# Side-chain swaps in a minibinder against HypA

The binder covers a surface of hydrogenase maturation factor HypA, from Mycobacteriales, that has two main parts: a helical face with hydrophobic residues flanked by glutamates, and a set of largely nonpolar loops. None of these binders has been made or assayed, so structures and binding effects alike are computed.

Target sequence: MAITCSIVDAVCEHAAGRRVYGVTVEVGALCAVVPEAMEFCFEIATEGTVAAGAHLDIEVIRGSASCRSCGNRFEVAVPIVLCPCGSADVEVTAGRELRIRSMEVSRECVPPADAATLELP

Starting binder, 94 residues: SLMQIIATLIQQFEDSKAELQQNIRDSQAMKAHIRRKMAALRKMKRSAAIRRALARLQEALEFLDMQIATDEEEIEEQFEYMMMFIMKNIKRHQ

In silico complex, binder last:
């Protein structure tokens, strides 16, 4: 789940040494993600970081496209997109999001701890 | 032209399939990582905490299997969608 590792890296960078208690992410429906798998990969990837134990909320964004030939806008469930008018000249306008909407962080930086002297690989 | 539309659909499917196949490889790599963590935990002194950690990691393996199955099913569904369109439009243009 490379997507989850990218989110964790961004969370830790944005936290700037503060404790992270929660993260809300937007995930497009056209991204083939099982939310429970993402939640567990997030738990694993945050071990030993300022985001360890943080709650992950996943908001799924519905897919939509617009046709450049006829101008119609329509909902999409799959990434292979044809307009009902028969055109393949379409633009996916929603459903491919992968971004952090918000983070809940502490006001103060976490002090440099004596790092755990034993880490499992 | 119909041939241009068909070529576009085939390219869209190949691009989507490649992304889904990469997701499958990434999920398999995470499963291998989880299995290594479980092997390390099994070498430690048995405790209720270790037993709970192993159960949680086993659950993670099951969720990753669901992700892989979802990706495989998505490839199949997209292929079927593409083929249905091609067959319908060949009939209309003949």
């Amino acid at each position: 789940m490379a997507i989850t590792c990218s989110i964790v890296d961004a969370v830790c960078e944005h936290a700037a040494g503060r404790r992270v208690y929660g993260v809300t992410v937007e995930v497009g429906a056209l991204c083939a993600v099982v939310p429970e798998a993402m939640e567990f990969c997030f738990e694993i990837a945050t071990e030993g970081t300022v985001a360890a134990g943080a709650h992950l909320d996943i908001e799924v964004i519905r897919g939509s496209a617009s046709c450049r030939s006829c101008g119609n806008r329509f909902e999409v469930a799959v990434p292979i997109v044809l307009c009902p008018c028969g055109s393949a000249d379409v633009e996916v306008t929603a459903g491919r999001e992968l971004r952090i909407r918000s983070m809940e962080v502490s006001r103060e930086c976490v002090p440099p701890a004596d790092a755990a002297t034993l880490e499992l690989p | 032209s119909l041939m241009q539309i068909i070529a576009t659909l085939i390219q869209q499917f190949e691009d989507s399939k490649a992304e889904l196949q990469q997701n499958i490889r990434d999920s398999q790599a995470m499963k291998a990582h989880i299995r290594r963590k479980m092997a390390a935990l099994r070498k430690m002194k048995r405790s209720a905490a270790i037993r709970r950690a192993l159960a949680r990691l086993q659950e993670a393996l099951e969720f990753l299997d669901m992700q892989i199955a979802t990706d495989e099913e998505e490839i199949e569904e997209q292929f079927e969608y593409m083929m249905m369109f091609i067959m319908k439009n060949i009939k209309r243009h003949q």

Two binder helices form the interface. Each variant is compared with the running best, initially the starting binder.

## Serine in place of Thr8

Problem: Is predicted binding tighter or looser with serine in place of Thr8?

Solution: Neither, really. On the binder's first helix, threonine rests against target Ala88, which serine only grazes. The missing methyl group seems to matter little, and Thr8 stays.

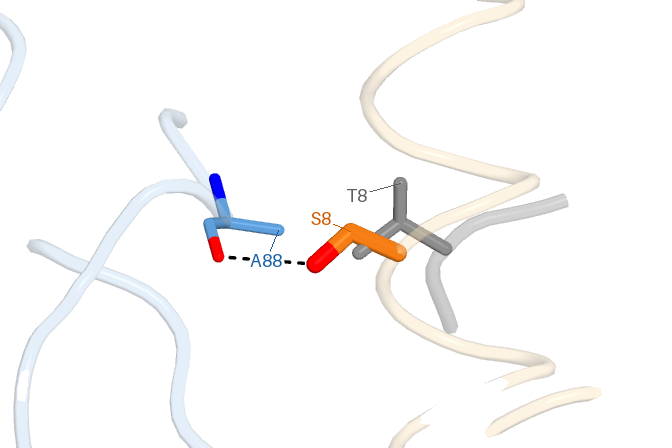
Serine in place of Thr8 near target Ala88, with the old side chain gray, the new one orange and the target blue. The close-ups each come from a single predicted structure, whose polar contacts are dashed; some don't hold up in repeat predictions, and the text doesn't count them.

## Methionine in place of Arg56

Problem: With methionine in place of Arg56, is the modelled complex more or less stable?

Solution: Far less stable. Arg56, on the binder's second helix, forms a salt bridge with target Glu43, whereas the variant cannot be placed reliably. Neutral methionine cannot pair with that charge, which probably explains the loss.

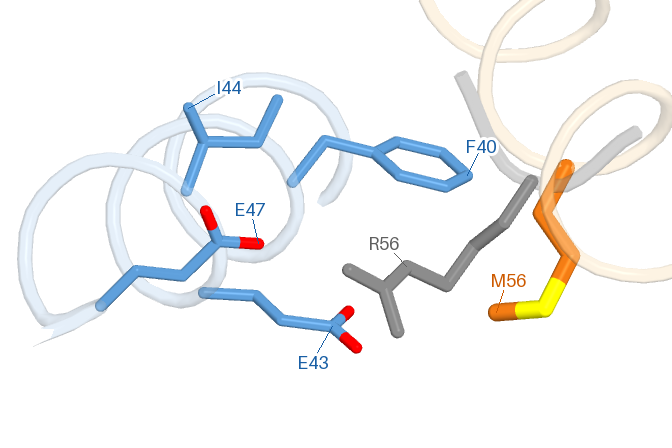
Methionine in place of Arg56, with target Phe40, Glu43, Ile44 and Glu47.

## Glutamate in place of Gln12

Problem: Is glutamate in place of Gln12 expected to increase affinity?

Solution: No; a large decrease is expected. This first-helix glutamine brushes target Ile80, Val81 and Ala88, and the variant has no dependable docking. A negative charge is plausibly costly beside these nonpolar residues.

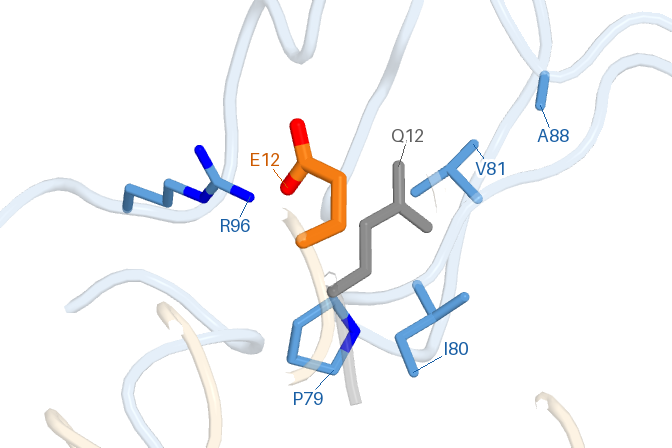
Glutamate in place of Gln12, with target Ile80, Val81 and Ala88.

## Serine in place of Leu9, glutamate in place of Asp26

Problem: For predicted binding, is serine in place of Leu9 with glutamate in place of Asp26 an improvement or a regression?

Solution: A regression. In the running best, Leu9 lies against target Leu82, while Asp26 skims target Met1 and Ala2. The variant's position is uncertain. Serine may forfeit a hydrophobic contact, but either swap could be responsible.

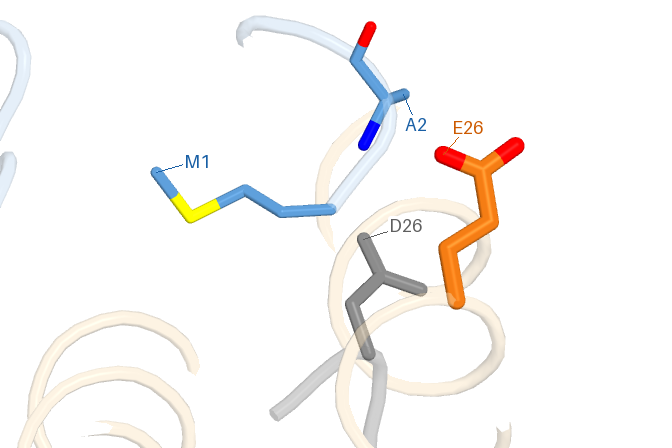
Glutamate in place of Asp26, with target Met1 and Ala2.

## Arginine in place of Leu9, lysine in place of Gln78

Problem: Does arginine in place of Leu9 with lysine in place of Gln78 improve predicted binding?

Solution: No, it is a large step backward. Both swaps add charge at nonpolar contacts: binder Leu9 meets target Leu82, and binder Gln78 meets target Pro79 and Ile80. No trustworthy complex emerges, and the two effects cannot be separated.

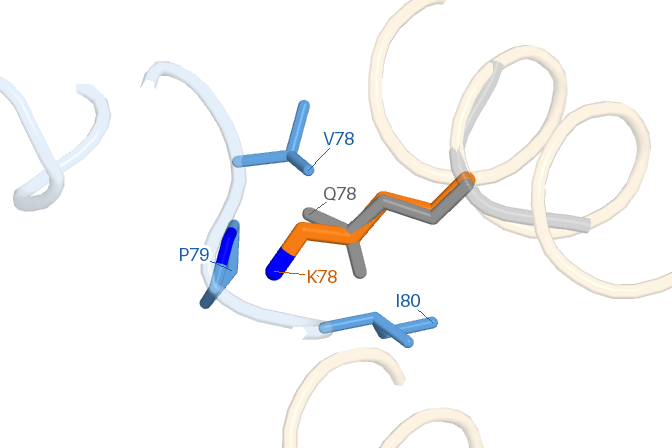
Lysine in place of Gln78, overlaid on the earlier design's pose, with target Val78, Pro79 and Ile80.

## Tryptophan in place of Gln12

Problem: Is predicted binding tighter or looser with tryptophan in place of Gln12?

Solution: Looser. Glutamine's light contact with the target loop around Ile80 gives way to an unresolved arrangement. The bulky ring may not fit there, so Gln12 stays.

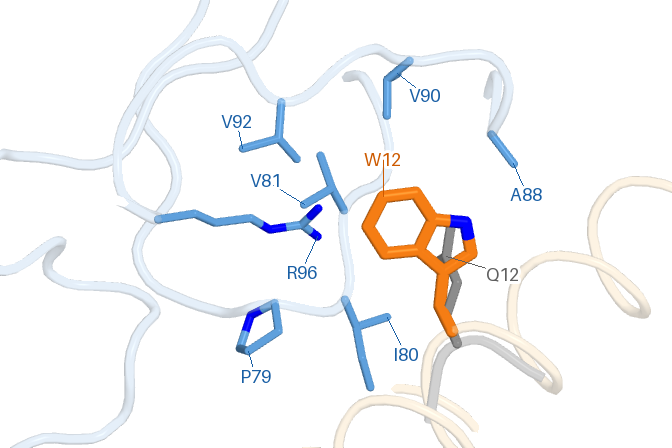
Tryptophan in place of Gln12, with target Ile80, Val81, Ala88 and Val90.

## Tyrosine in place of Ile5, tryptophan in place of Ala60

Problem: With tyrosine in place of Ile5 and tryptophan in place of Ala60, is the modelled complex more or less stable?

Solution: Less stable. Binder Ile5 just reaches target Gly86, and binder Ala60 sits against target Phe40. The enlarged variant finds no clear placement. Tryptophan may crowd Phe40, although neither swap is tested alone.

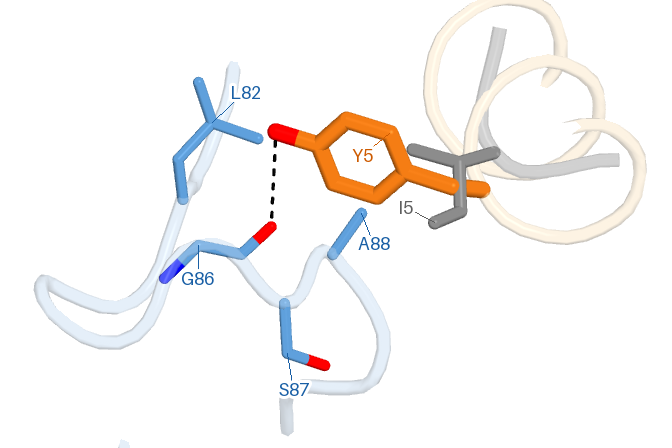
Tyrosine in place of Ile5, with target Leu82, Gly86, Ser87 and Ala88.

## Arginine in place of Gln78

Problem: Is arginine in place of Gln78 expected to increase affinity?

Solution: Yes, a large increase is expected, and this becomes the running best. Like glutamine, the second-helix arginine lies against target Pro79 and Ile80, which may suit its long hydrocarbon stem.

Elsewhere, binder Gln12 settles onto target Ile80, Asn23 hydrogen-bonds to the backbone of target Ala32, and Gln67 meets target Ala37. Binder Gln67 loses its hydrogen bonds to the backbone of target Ala32 and Val34, and Tyr81 leaves target Ile80. These exchanges do not clearly explain so large a gain.

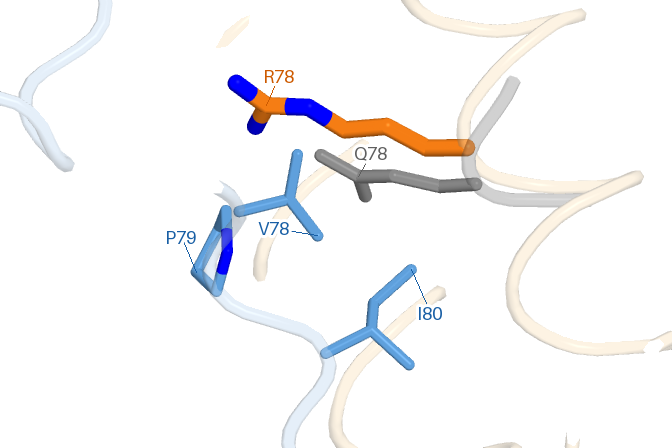
Arginine in place of Gln78, with target Val78, Pro79 and Ile80.

## Methionine in place of Arg78

Problem: For predicted binding, is methionine in place of Arg78 an improvement or a regression?

Solution: A regression. Methionine still covers target Pro79 and Ile80. Among other shifts, the hydrogen bond to target Ala32 passes from binder Asn23 to Gln67, and binder Tyr81 leaves target Val78. Packing alone seems insufficient to match arginine, which stays.

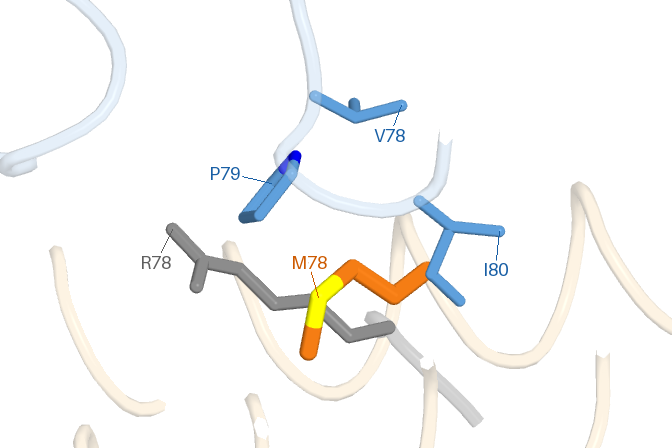
Methionine in place of Arg78, with target Val78, Pro79 and Ile80.

## Glutamine in place of Glu19, aspartate in place of Asn23

Problem: Does glutamine in place of Glu19 with aspartate in place of Asn23 improve predicted binding?

Solution: Yes, and both first-helix swaps carry forward. Position 19 makes no lasting target contact before or after. Asn23 touches and hydrogen-bonds to target Ala32, whereas aspartate merely grazes target Cys31.

Binder Asp26 gains a backbone hydrogen bond with target Met1, and binder Glu59 and Leu64 meet target Phe40 and Cys41, respectively, while some packing on target Ile80 and Ala37 disappears. The benefit may be indirect, and neither swap can claim it alone.

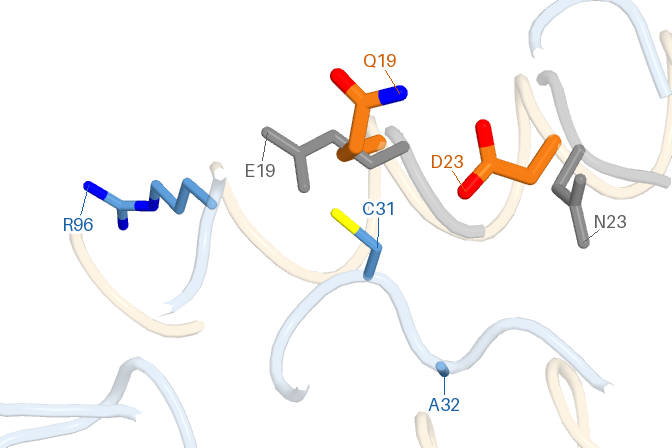
Aspartate in place of Asn23 and glutamine in place of Glu19, with target Cys31, Ala32 and Arg96.

## Glycine in place of Ala60

Problem: Is predicted binding tighter or looser with glycine in place of Ala60?

Solution: Much tighter, and the swap joins the running best. Alanine presses on target Phe40, which glycine hardly touches. Binder Ile34 and Leu57 now reach that ring, and Met66 meets target Val34. Binder Glu59 leaves the ring, Leu57 leaves target Ile44, and Asp26 loses its bond to target Met1.

Glycine usually destabilizes a helix, but here removing a methyl group may let Phe40 nestle among larger hydrophobic side chains.

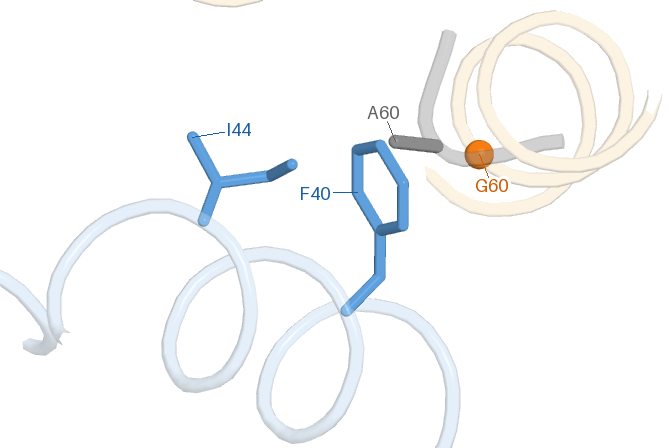
Glycine in place of Ala60, with target Phe40 and Ile44.

## Phenylalanine in place of Ser27

Problem: With phenylalanine in place of Ser27, is the modelled complex more or less stable?

Solution: Far less stable. This first-helix serine only brushes target Met1, while phenylalanine lodges against target Met1, Ala37 and Cys41. Binder Phe13 and Asp26 also gain contacts, but Ile34, Leu57 and Met66 lose target Ile44, Phe40 and Val34, respectively. The ring may wedge apart more valuable packing.

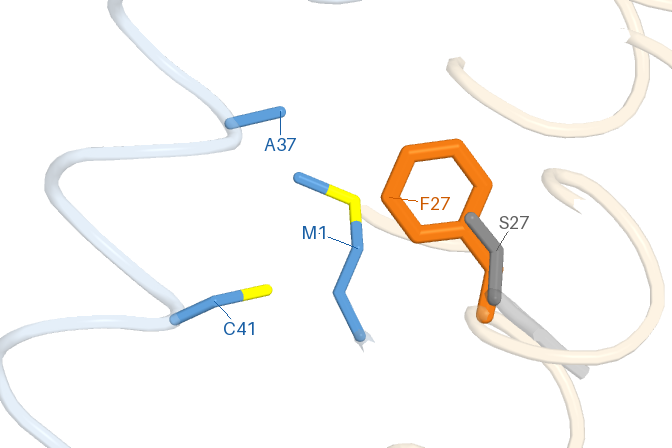
Phenylalanine in place of Ser27, with target Met1, Ala37 and Cys41.

## Tryptophan in place of Phe85

Problem: Is tryptophan in place of Phe85 expected to increase affinity?

Solution: No; little change is expected. On the second helix, phenylalanine spans target Ile80, Val81 and Leu82, while tryptophan engages only Leu82. Either aromatic seems adequate, and Phe85 stays.

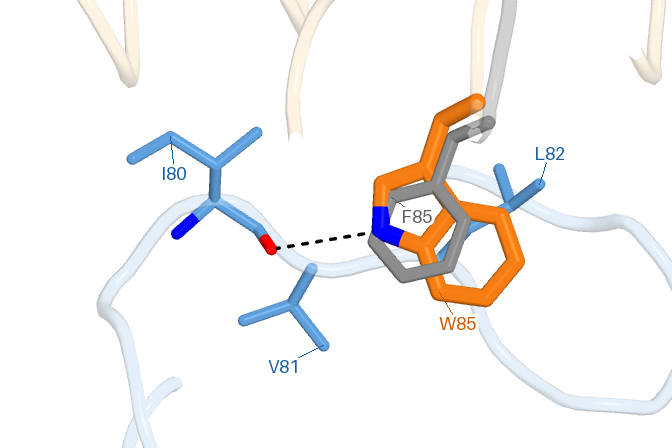
Tryptophan in place of Phe85, with target Ile80, Val81 and Leu82.

## Methionine in place of Arg78, revisited

Problem: In the present running best, is methionine in place of Arg78 a predicted improvement or regression?

Solution: A regression. Arginine by now hydrogen-bonds to the backbone of target Leu30 and lies along target Val78, Pro79 and Ile80. Methionine keeps only Pro79 and Ile80, and its side chain cannot donate a hydrogen bond. Binder Phe85 also loses packing, and new contacts from binder Leu9, Phe13 and Glu74 apparently do not compensate.

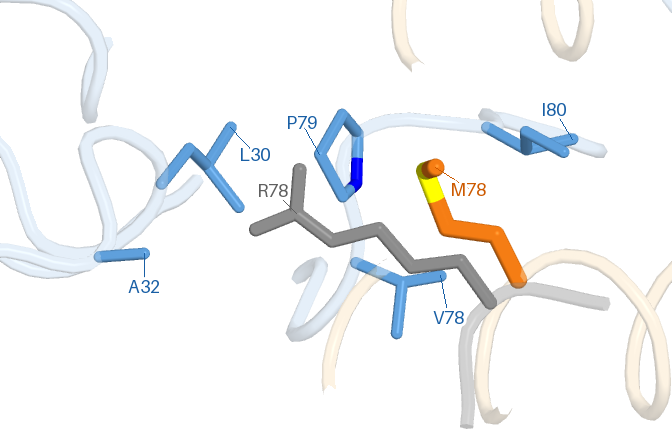
Methionine in place of Arg78, with target Leu30, Val78, Pro79 and Ile80.

## Leucine in place of Glu59

Problem: Does leucine in place of Glu59 improve predicted binding?

Solution: No, it is on par. Neither side chain holds a contact with the target from this second-helix position, which probably explains the indifference. Glu59 stays.

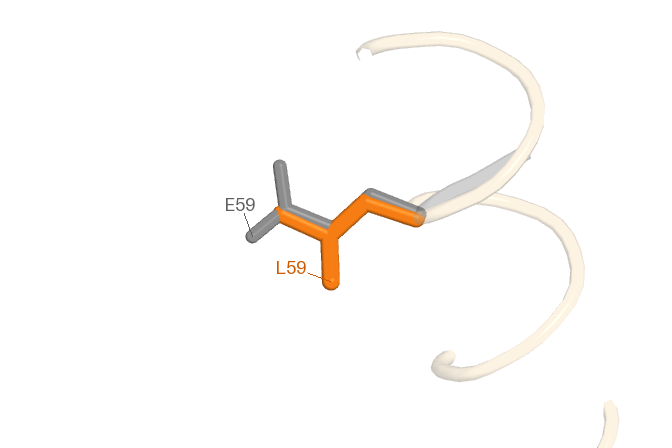
Leucine in place of Glu59, with no target residue near enough to draw.

## Isoleucine in place of Arg78

Problem: Is predicted binding tighter or looser with isoleucine in place of Arg78?

Solution: Looser. Isoleucine retains target Pro79 and Ile80 but gives up target Val78 and the Leu30 hydrogen bond. Binder Leu9, Phe13 and Tyr81 gain loop contacts as Phe85 loses some. Arginine's reach and polar tip again appear to matter.

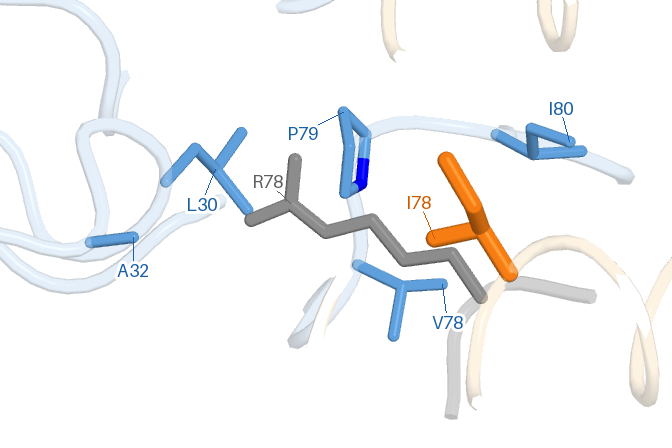
Isoleucine in place of Arg78, with target Leu30, Val78, Pro79 and Ile80.

## Lysine in place of Arg56

Problem: With lysine in place of Arg56, is the modelled complex more or less stable?

Solution: About equally stable. Lysine preserves the salt bridge with target Glu43 and also rests against it, while binder Leu64 reaches target Phe40. Alongside the methionine result, this suggests that positive charge is what counts. Arg56 stays.

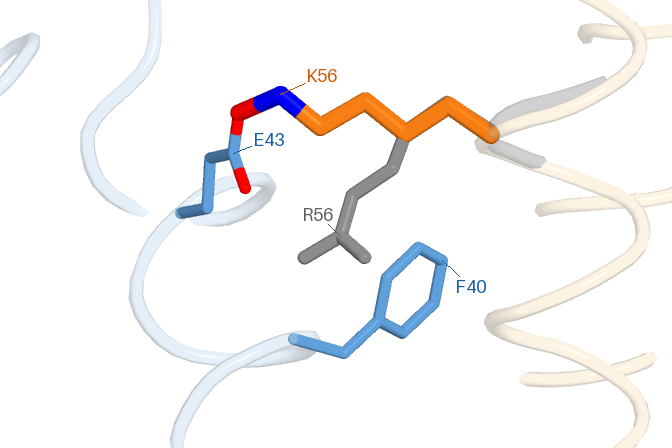
Lysine in place of Arg56, with target Phe40 and Glu43.

## Phenylalanine in place of Ile5

Problem: Is phenylalanine in place of Ile5 expected to increase affinity?

Solution: No; little change is expected. Isoleucine skims target Leu82, Gly86 and Ala88. Phenylalanine makes fuller contact with Leu82 and Ala88, and binder Leu9 also reaches the latter. Extra packing here seems to add little, so Ile5 stays.

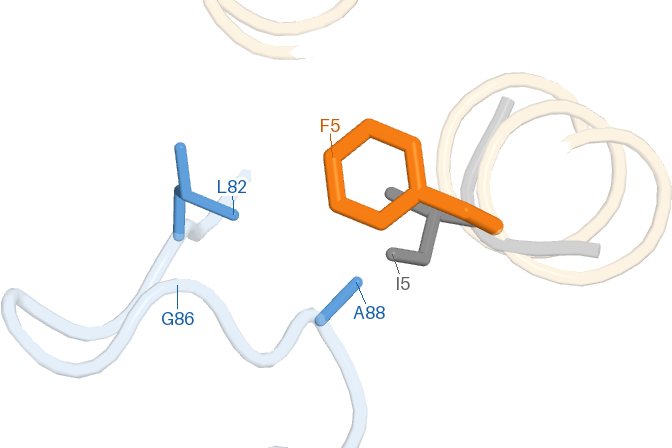
Phenylalanine in place of Ile5, with target Leu82, Gly86 and Ala88.

## What HypA wants from a binder

The best design overall carries Gln19, Asp23, Gly60 and Arg78. It is predicted to bind far better than the start, with a confidently modelled interface.

Final sequence: SLMQIIATLIQQFEDSKAQLQQDIRDSQAMKAHIRRKMAALRKMKRSAAIRRALARLQEGLEFLDMQIATDEEEIEERFEYMMMFIMKNIKRHQ

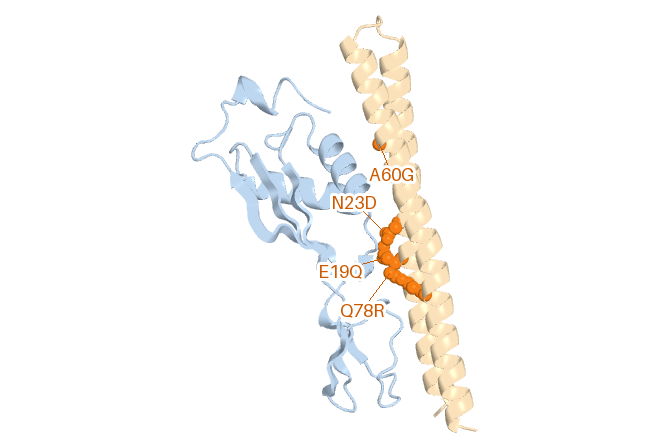
The final complex, with the target pale blue, the binder pale orange and side chains that differ from the start as orange spheres.

On the target's helical face, the predictions favor arginine or lysine at binder position 56, opposite target Glu43. They favor glycine at 60, apparently leaving room for target Phe40 to meet binder Ile34 and Leu57. Binder Met30, Phe63 and Gln67 add packing and Lys37 pairs with target Glu47, though no variant tests them.

Along the loops, the predictions favor arginine at binder position 78, combining nonpolar contact with a hydrogen bond to the target backbone. They also favor glutamine at 12, which finally bonds to the backbone of target Val81, and accept either tested aromatic at 85. Binder Gln19 and Asp23 are supported only as a pair, while positions 5, 8 and 59 tolerate the single swaps tried.

The predictions argue against removing the charge at binder position 56, placing purely hydrophobic residues at 78, putting glutamate or tryptophan at 12, or adding a bulky ring at 27, even though that ring makes new contacts.